Client: The target is a polymerase beta nucleotidyltransferase domain-containing protein from unclassified Acidobacteriota. How does a binder cover its greasy helical surface while accommodating the arginines along the edges?

Target: MAGLQEGKTVTVTRETVEAALADALTAEPAVVAAYLFGSLARGTAGPLSDVDVALLIRDLGDGEAVCGRTMDELARRLRTSSIDVISLTEAPMPLRYRVVRDGALVVCRDRRVVERFITDTVLHYLDFEPLRNRAFEVMRQAILQNR

Starting minibinder: MDDFRRLIADFFELLRFLIENEGMSEESLIPLYFAFRGYFIAEVIRRARATDDLDEFREILLEGARLVKQMDASFFRLLDRRRERQ

Structure prediction before any mutation:
């Protein structure tokens, strides 16, 4: 029973973070999905490890406020201030890709939205720039040769 | 994913044939590659959507992306070798 660990803070594990996150997000209907990433997702978390959470939030409302409230609620439930909550919609593409590649999806409220997010992230990761540059170079050379 | 690798191999066999036997220029080869690349990505997405598991969906997309990056590199090498022969 939980009472056998009186006098200690809540243990930070993937399981306790998932439970706390599920509870915290009952007040956040705009959240479509939640990922754990960082050391918790890699299975390398220790007692003092940061809790890294990424939220997929519908394109309504203030994502910063949702992340802040979630961070506050997690801090309260887990009894730690070492928590980072980010919005995936607002995240730079390298971070979005890392979360898709290495993160653990722990809450999913709309599979179609999550599928679209993963697809868009992977497609953006596939950079076209070298092909565009080659196409422009071929065109430039053809023009110069026909002078 | 073996069928995707075969599809790539068959496409590059076609490209080599077009270069060697039809004298197809880079100007024509590049749009053909873009067309195939788009088709290949669409097929990867279609395969992923056929799964009943988001983890499997994610894995198929990530592996497909890896193949596309390898395919891009192979296409550039083919174009570079063509230029060296001219």
């Amino acid at each position: 029973m939980a009472g056998l660990q009186e006098g200690k803070t809540v243990t930070v594990t993937r399981e306790t973070v998932e439970a706390a996150l599920a509870d915290a997000l009952t007040a956040e209907p705009a959240v479509v999905a939640a990922y754990l990433f960082g050391s918790l997702a890699r299975g390398t978390a220790g007692p003092l490890s940061d809790v890294d959470v990424a939220l997929l939030i519908r394109d309504l409302g203030d994502g910063e406020a949702v992340c802040g409230r979630t961070m506050d609620e997690l801090a309260r439930r887990l009894r730690t201030s070492s928590i980072d909550v980010i919005s995936l919609t607002e995240a730079p593409m390298p971070l979005r890709y890392r979360v898709v590649r290495d993160g653990a999806l722990v809450v999913c409220r709309d599979r179609r939205v999550v599928e679209r997010f993963i697809t868009d992230t992977v497609l953006h990761y596939l950079d076209f720039e070298p092909l565009r540059n080659r196409a422009f170079e071929v065109m430039r050379q053809a023009i110069l040769q026909n002078r | 994913m073996d069928d995707f690798r075969r599809l790539i191999a068959d496409f590059f066999e076609l490209l080599r044939f077009l270069i060697e036997n039809e004298g197809m220029s880079e100007e024509s080869l590049i749009p053909l590659y873009f067309a195939f690349r788009g088709y290949f990505i669409a097929e990867v997405i279609r395969r992923a959507r056929a799964t009943d598991d988001l983890d499997e969906f994610r894995e198929i997309l990530l592996e497909g992306a890896r193949l596309v990056k390898q395919m891009d590199a192979s296409f550039f090498r083919l174009l570079d070798r063509r230029r060296e022969r001219q």

Consultant: Nonpolar side chains must fit closely enough to displace water, while charges need partners or solvent. All structures and effects here come from computation, not experiment. Let's use position numbers for the binder, and names like R134 for target residues.

Client: The first round mutates Y to A at position 33, L to V at position 54, F to Y at position 57 and F to K at position 76. Originally, positions 33 and 76 touch L131, and the others E115.

Consultant: It scores about level with the start, which remains the running best. Positions 33 and 76 disengage, while the valine reaches L105 and the tyrosine hydrogen-bonds to T119. Gains may offset losses.

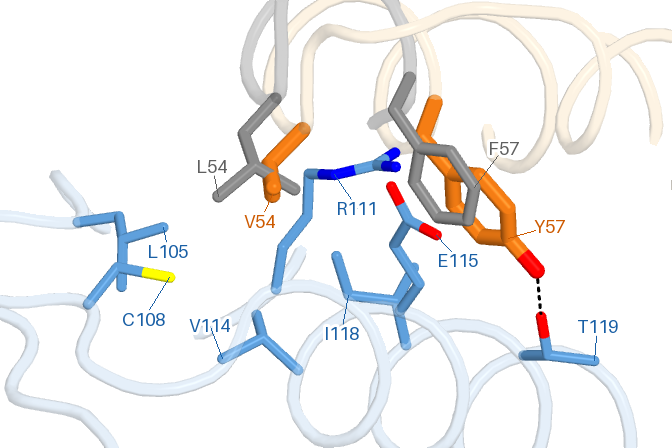
L to V at position 54 and F to Y at position 57 near target L105 and T119, with old side chains gray, new ones orange and the target blue. Here and below, any dashes link polar atoms that lie close in one sampled model; only those that persist from model to model count as bonds in the text.

Client: Next come D to Q at position 52, F to Y at position 57, L to I at position 62 and V to S at position 68. The originals contact R111, I118, Y97 and L126, respectively.

Consultant: Predicted binding is far weaker. Most contacts persist, but serine only grazes L126, so lost nonpolar cover may contribute.

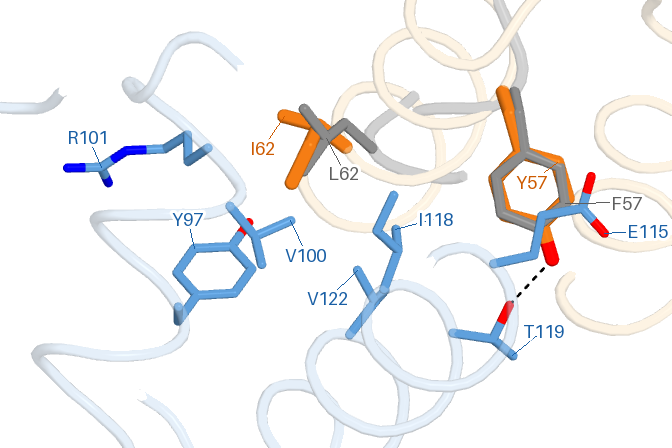
L to I at position 62 and F to Y at position 57, near target Y97 and I118.

Client: What about R to W at position 37, I to M at position 41, F to M at position 57 and A to Y at position 65? Those residues cover F128, L126, E115 and I118.

Consultant: The modelled interface deteriorates sharply. No reliable placement emerges, so crowding by the new rings is only a guess.

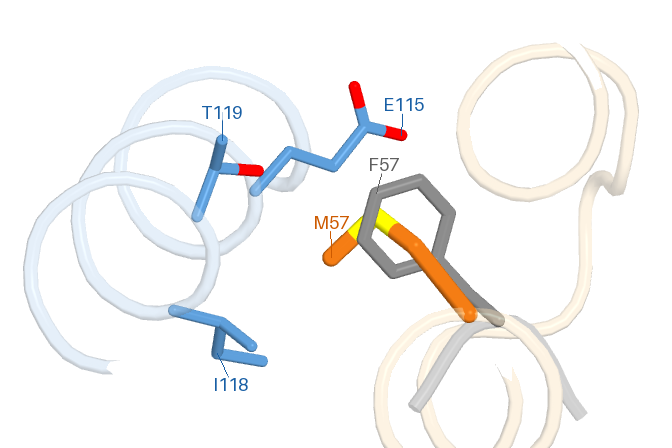
F to M at position 57, with target E115, I118 and T119.

Client: Take Y to E at position 33, L to Y at position 54, L to Y at position 62 and D to E at position 72. The leucines meet V114 and Y97; the others lie by L131.

Consultant: That scores far below the running best. Position 54 hydrogen-bonds to Y35, but the binder shifts and loses position 26's salt bridge to R134. The tyrosines may be too bulky for the original fit.

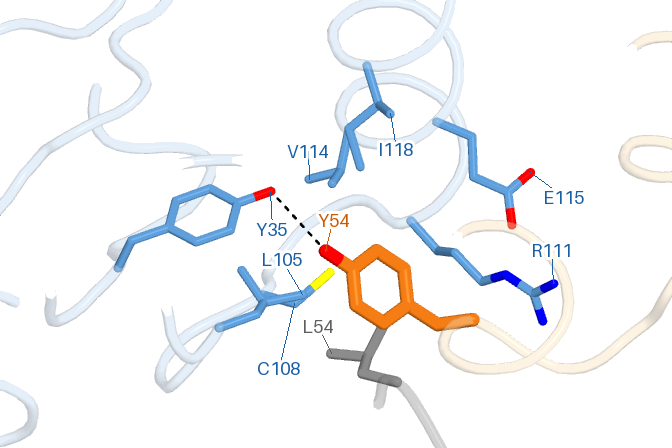
L to Y at position 54, with target Y35, L105 and I118.

Client: And I to V at position 30, L to E at position 54, F to I at position 75 and L to Y at position 79? In order, they start against V138, V114, L131 and R134.

Consultant: These are expected to reduce affinity greatly. All those contacts fade or vanish. Glutamate lies against C108 and R111, where a nearby positive charge probably cannot repay lost hydrophobic packing.

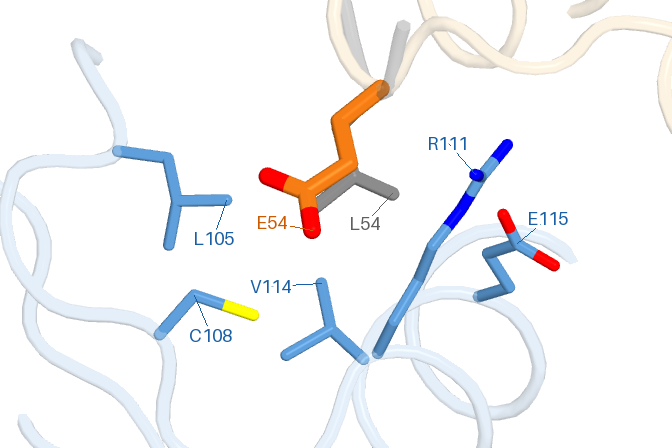
L to E at position 54, with target C108, R111 and V114.

Client: Consider R to M at position 37, R to F at position 58, A to I at position 65 and F to W at position 76. Position 58 hydrogen-bonds to R101's backbone; the others touch F128, L126 and L131.

Consultant: The design is predicted to bind more weakly. Phenylalanine nestles among Y97, V100 and V122, but the backbone bond goes and the binder moves. Added hydrophobic contact apparently doesn't replace polar anchoring.

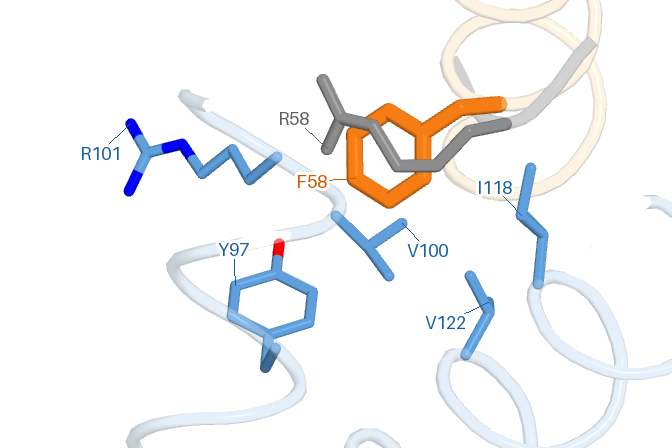
R to F at position 58 near target V100 and R101, with the old binder overlaid on the new pose.

Client: Now E to K at position 26, Y to F at position 33, I to T at position 41 and L to E at position 54? Their partners include R134, L131, L126 and V114, respectively.

Consultant: Expected affinity falls steeply. There is no dependable pose to inspect, though lysine could repel R134, which glutamate attracts.

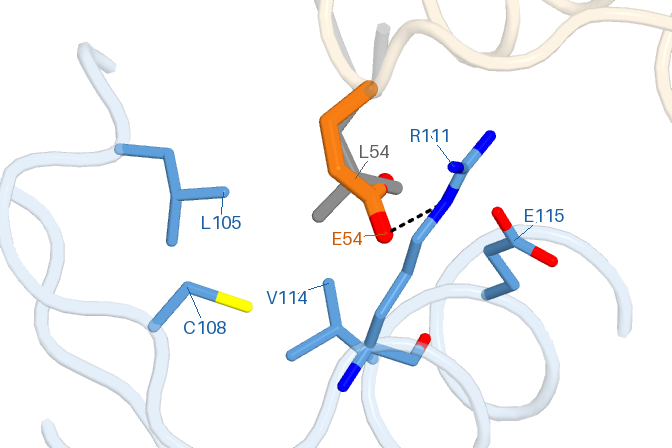
L to E at position 54, with target L105, V114 and E115.

Client: Another round has E to W at position 26, L to I at position 61, A to V at position 65 and L to I at position 79. Positions 26 and 79 engage R134, position 61 touches I118, and position 65 touches L126.

Consultant: Predicted affinity is essentially unchanged, so the start stays. Tryptophan rests on V138 and A142, and positions 61 and 65 reach V122, perhaps compensating for the lost bonds to R134.

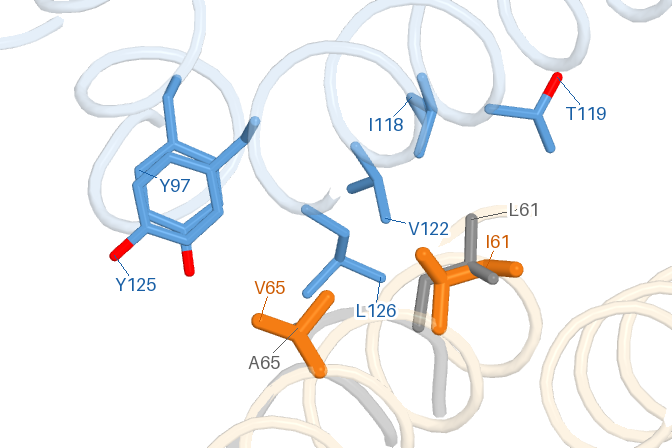
A to V at position 65 and L to I at position 61, near target V122 and L126.

Client: What of A to D at position 65, D to L at position 72, L to V at position 79 and D to S at position 80? The first two lie by L126 and L131; the others bond to R134.

Consultant: It scores far lower. Aspartate hydrogen-bonds to Y97, but the other three have no stable contact. Burying charge beside V122 and losing position 80's salt bridge are both plausible costs.

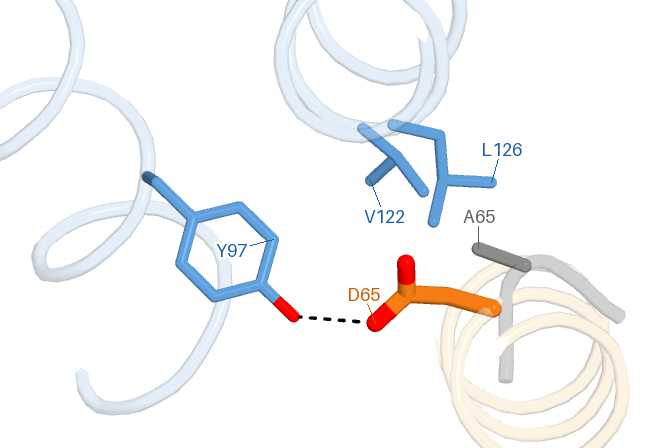
A to D at position 65, with target Y97, V122 and L126.

Client: Then E to Q at position 27, R to P at position 37, D to M at position 52 and F to Q at position 76? The originals sit by V138, F128, R111 and L131, respectively.

Consultant: The modelled interface deteriorates badly. Position 76 hydrogen-bonds to R134 but leaves P130 and L131, and position 26 loses its salt bridge. Proline may also distort the binder's second helix.

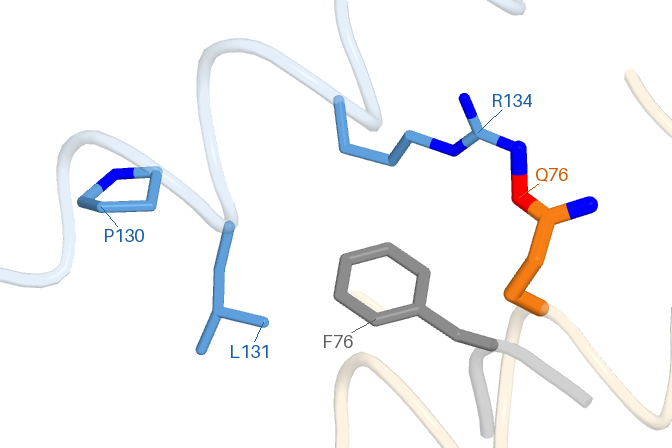
F to Q at position 76, with target P130, L131 and R134.

Client: Suppose I to H at position 41, D to E at position 52, K to D at position 69 and F to G at position 76. Positions 41 and 69 touch L126, position 52 bonds to R111, and position 76 covers P130 and L131.

Consultant: Much weaker binding is predicted. Position 69 leaves Y125, and positions 75 and 76 leave L131. Glycine probably exposes that patch and loosens the helix.

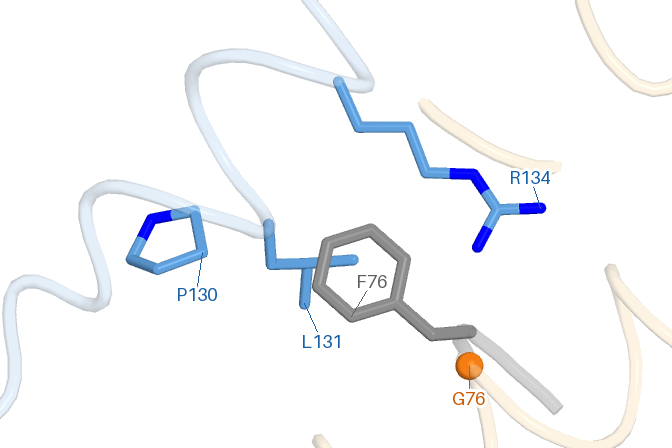
F to G at position 76, with target P130, L131 and R134.

Client: How about I to M at position 30, L to I at position 54, R to E at position 66 and F to M at position 76? Positions 30 and 76 flank R134, position 54 meets V114, and position 66 has no steady partner.

Consultant: This is expected to enhance affinity and becomes the running best. Both methionines preserve their predecessors' contacts, isoleucine adds L105 and I118, and glutamate brushes Y125, which now hydrogen-bonds to position 69. Closer nonpolar fit seems likely, though no single mutation can take the credit.

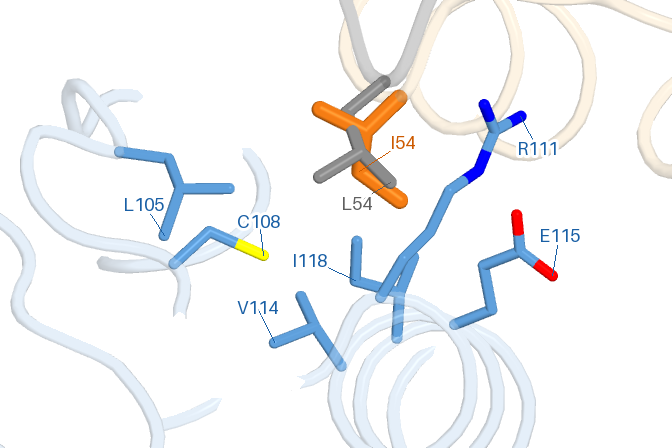
L to I at position 54, with target L105, V114 and I118.

Client: On that background, take T to S at position 51, L to M at position 61, K to E at position 69 and Q to N at position 70. The first three contact R111, I118 and Y125; the fourth is free.

Consultant: The modelled interface improves, and all four carry forward. Methionine adds V122, while the bonds to R111 and Y125 survive. Its flexible chain may fill that surface better, but its effect isn't isolated.

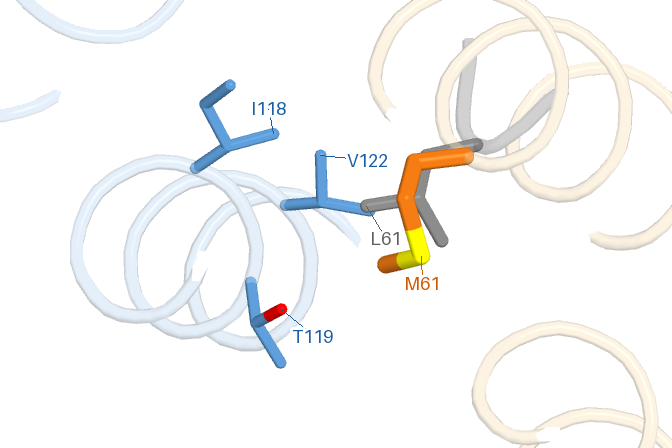
L to M at position 61, with target I118, T119 and V122.

Client: Next are E to D at position 27, L to A at position 62, F to R at position 75 and D to N at position 80. Their respective partners include A142, Y97, L131 and R134.

Consultant: That scores far below the running best. All those contacts disappear and the binder shifts. Alanine is probably too short for Y97, and asparagine cannot form a salt bridge.

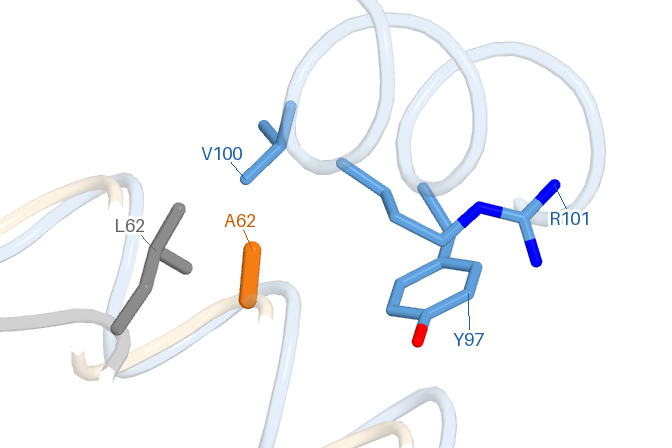
L to A at position 62, with target Y97, V100 and R101.

Client: And E to Y at position 26, D to Q at position 52, R to N at position 58 and M to N at position 61? They currently engage R134, R111, R101's backbone and V122, in that order.

Consultant: A large drop in affinity is expected. The placement is too uncertain to explain it, though asparagine lacks both arginine's reach and methionine's greasiness.

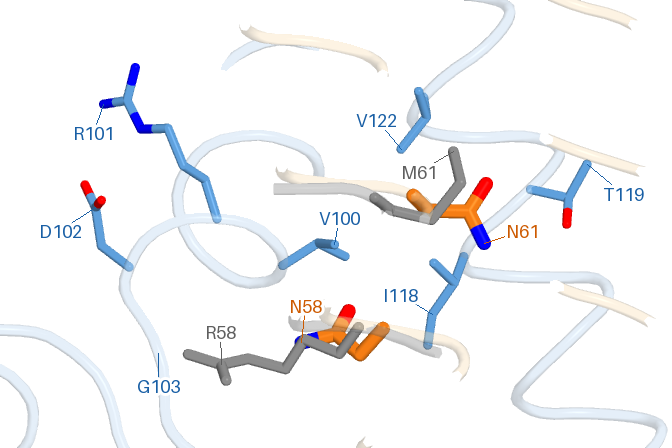
R to N at position 58 and M to N at position 61, near target R101 and V122.

Client: What about M to F at position 30, R to A at position 37, D to S at position 52 and F to Y at position 75? These contact V138, L126's backbone, R111 and L131, respectively.

Consultant: It is predicted to bind more weakly. Of those contacts only R111's remains, and position 26 loses its salt bridge. A rigid ring may fit less well beside R134.

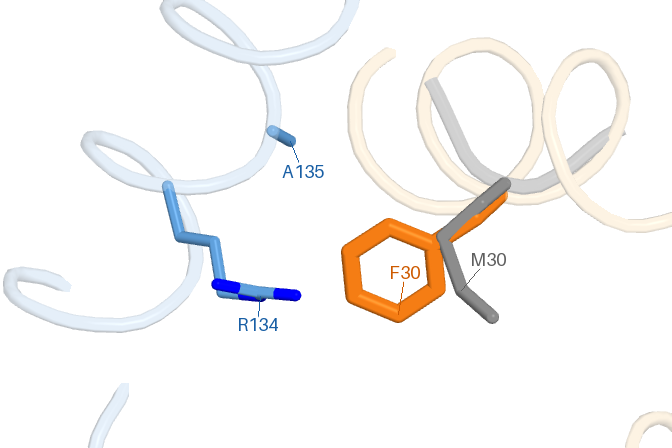
M to F at position 30 near target R134 and A135, with the old binder overlaid on the new pose.

Client: Which design is best overall?

Consultant: The one combining rounds twelve and thirteen, which is predicted to bind more tightly than the start: MDDFRRLIADFFELLRFLIENEGMSEESLMPLYFAFRGYFIAEVIRRARASDDIDEFREIMLEGAELVENMDASFMRLLDRRRERQ

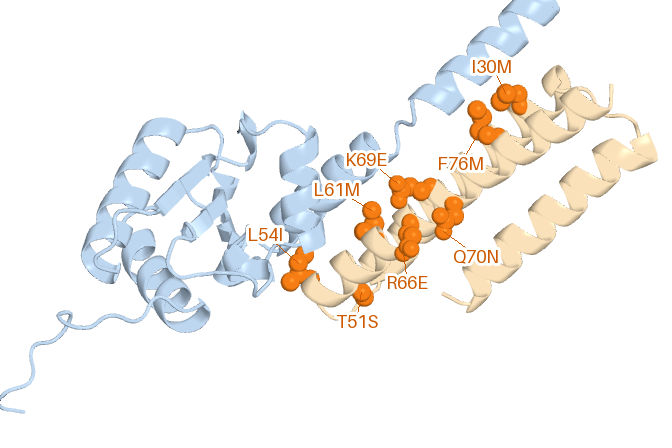
The final complex, with the target pale blue, the binder pale orange and side chains differing from the start as orange spheres.

Client: So what does this target want?

Consultant: The predictions favor a well-fitted hydrophobic face across the binder's second and third helices. That means isoleucine at position 54 against L105 and I118, methionine at 61 against V122, leucine at 62 against Y97, and nonpolar residues at 41, 65 and 68 around L126. Phenylalanine at 75 and methionines at 30 and 76 cover the stretch from L131 to V138.

Around that face, they favor arginine at 58 bonding to the target's backbone, acids at 26 and 80 pairing with R134, and a hydrogen-bond partner for Y125 at 69. Positions 51 and 52 hold R111 through their backbones.

Because mutations come in groups, these preferences are inferences. The predictions generally disfavor charged or small polar residues within the hydrophobic face, bulky rings at 54, 62 or 65, proline or glycine in the helices, and giving up polar anchors without compensation.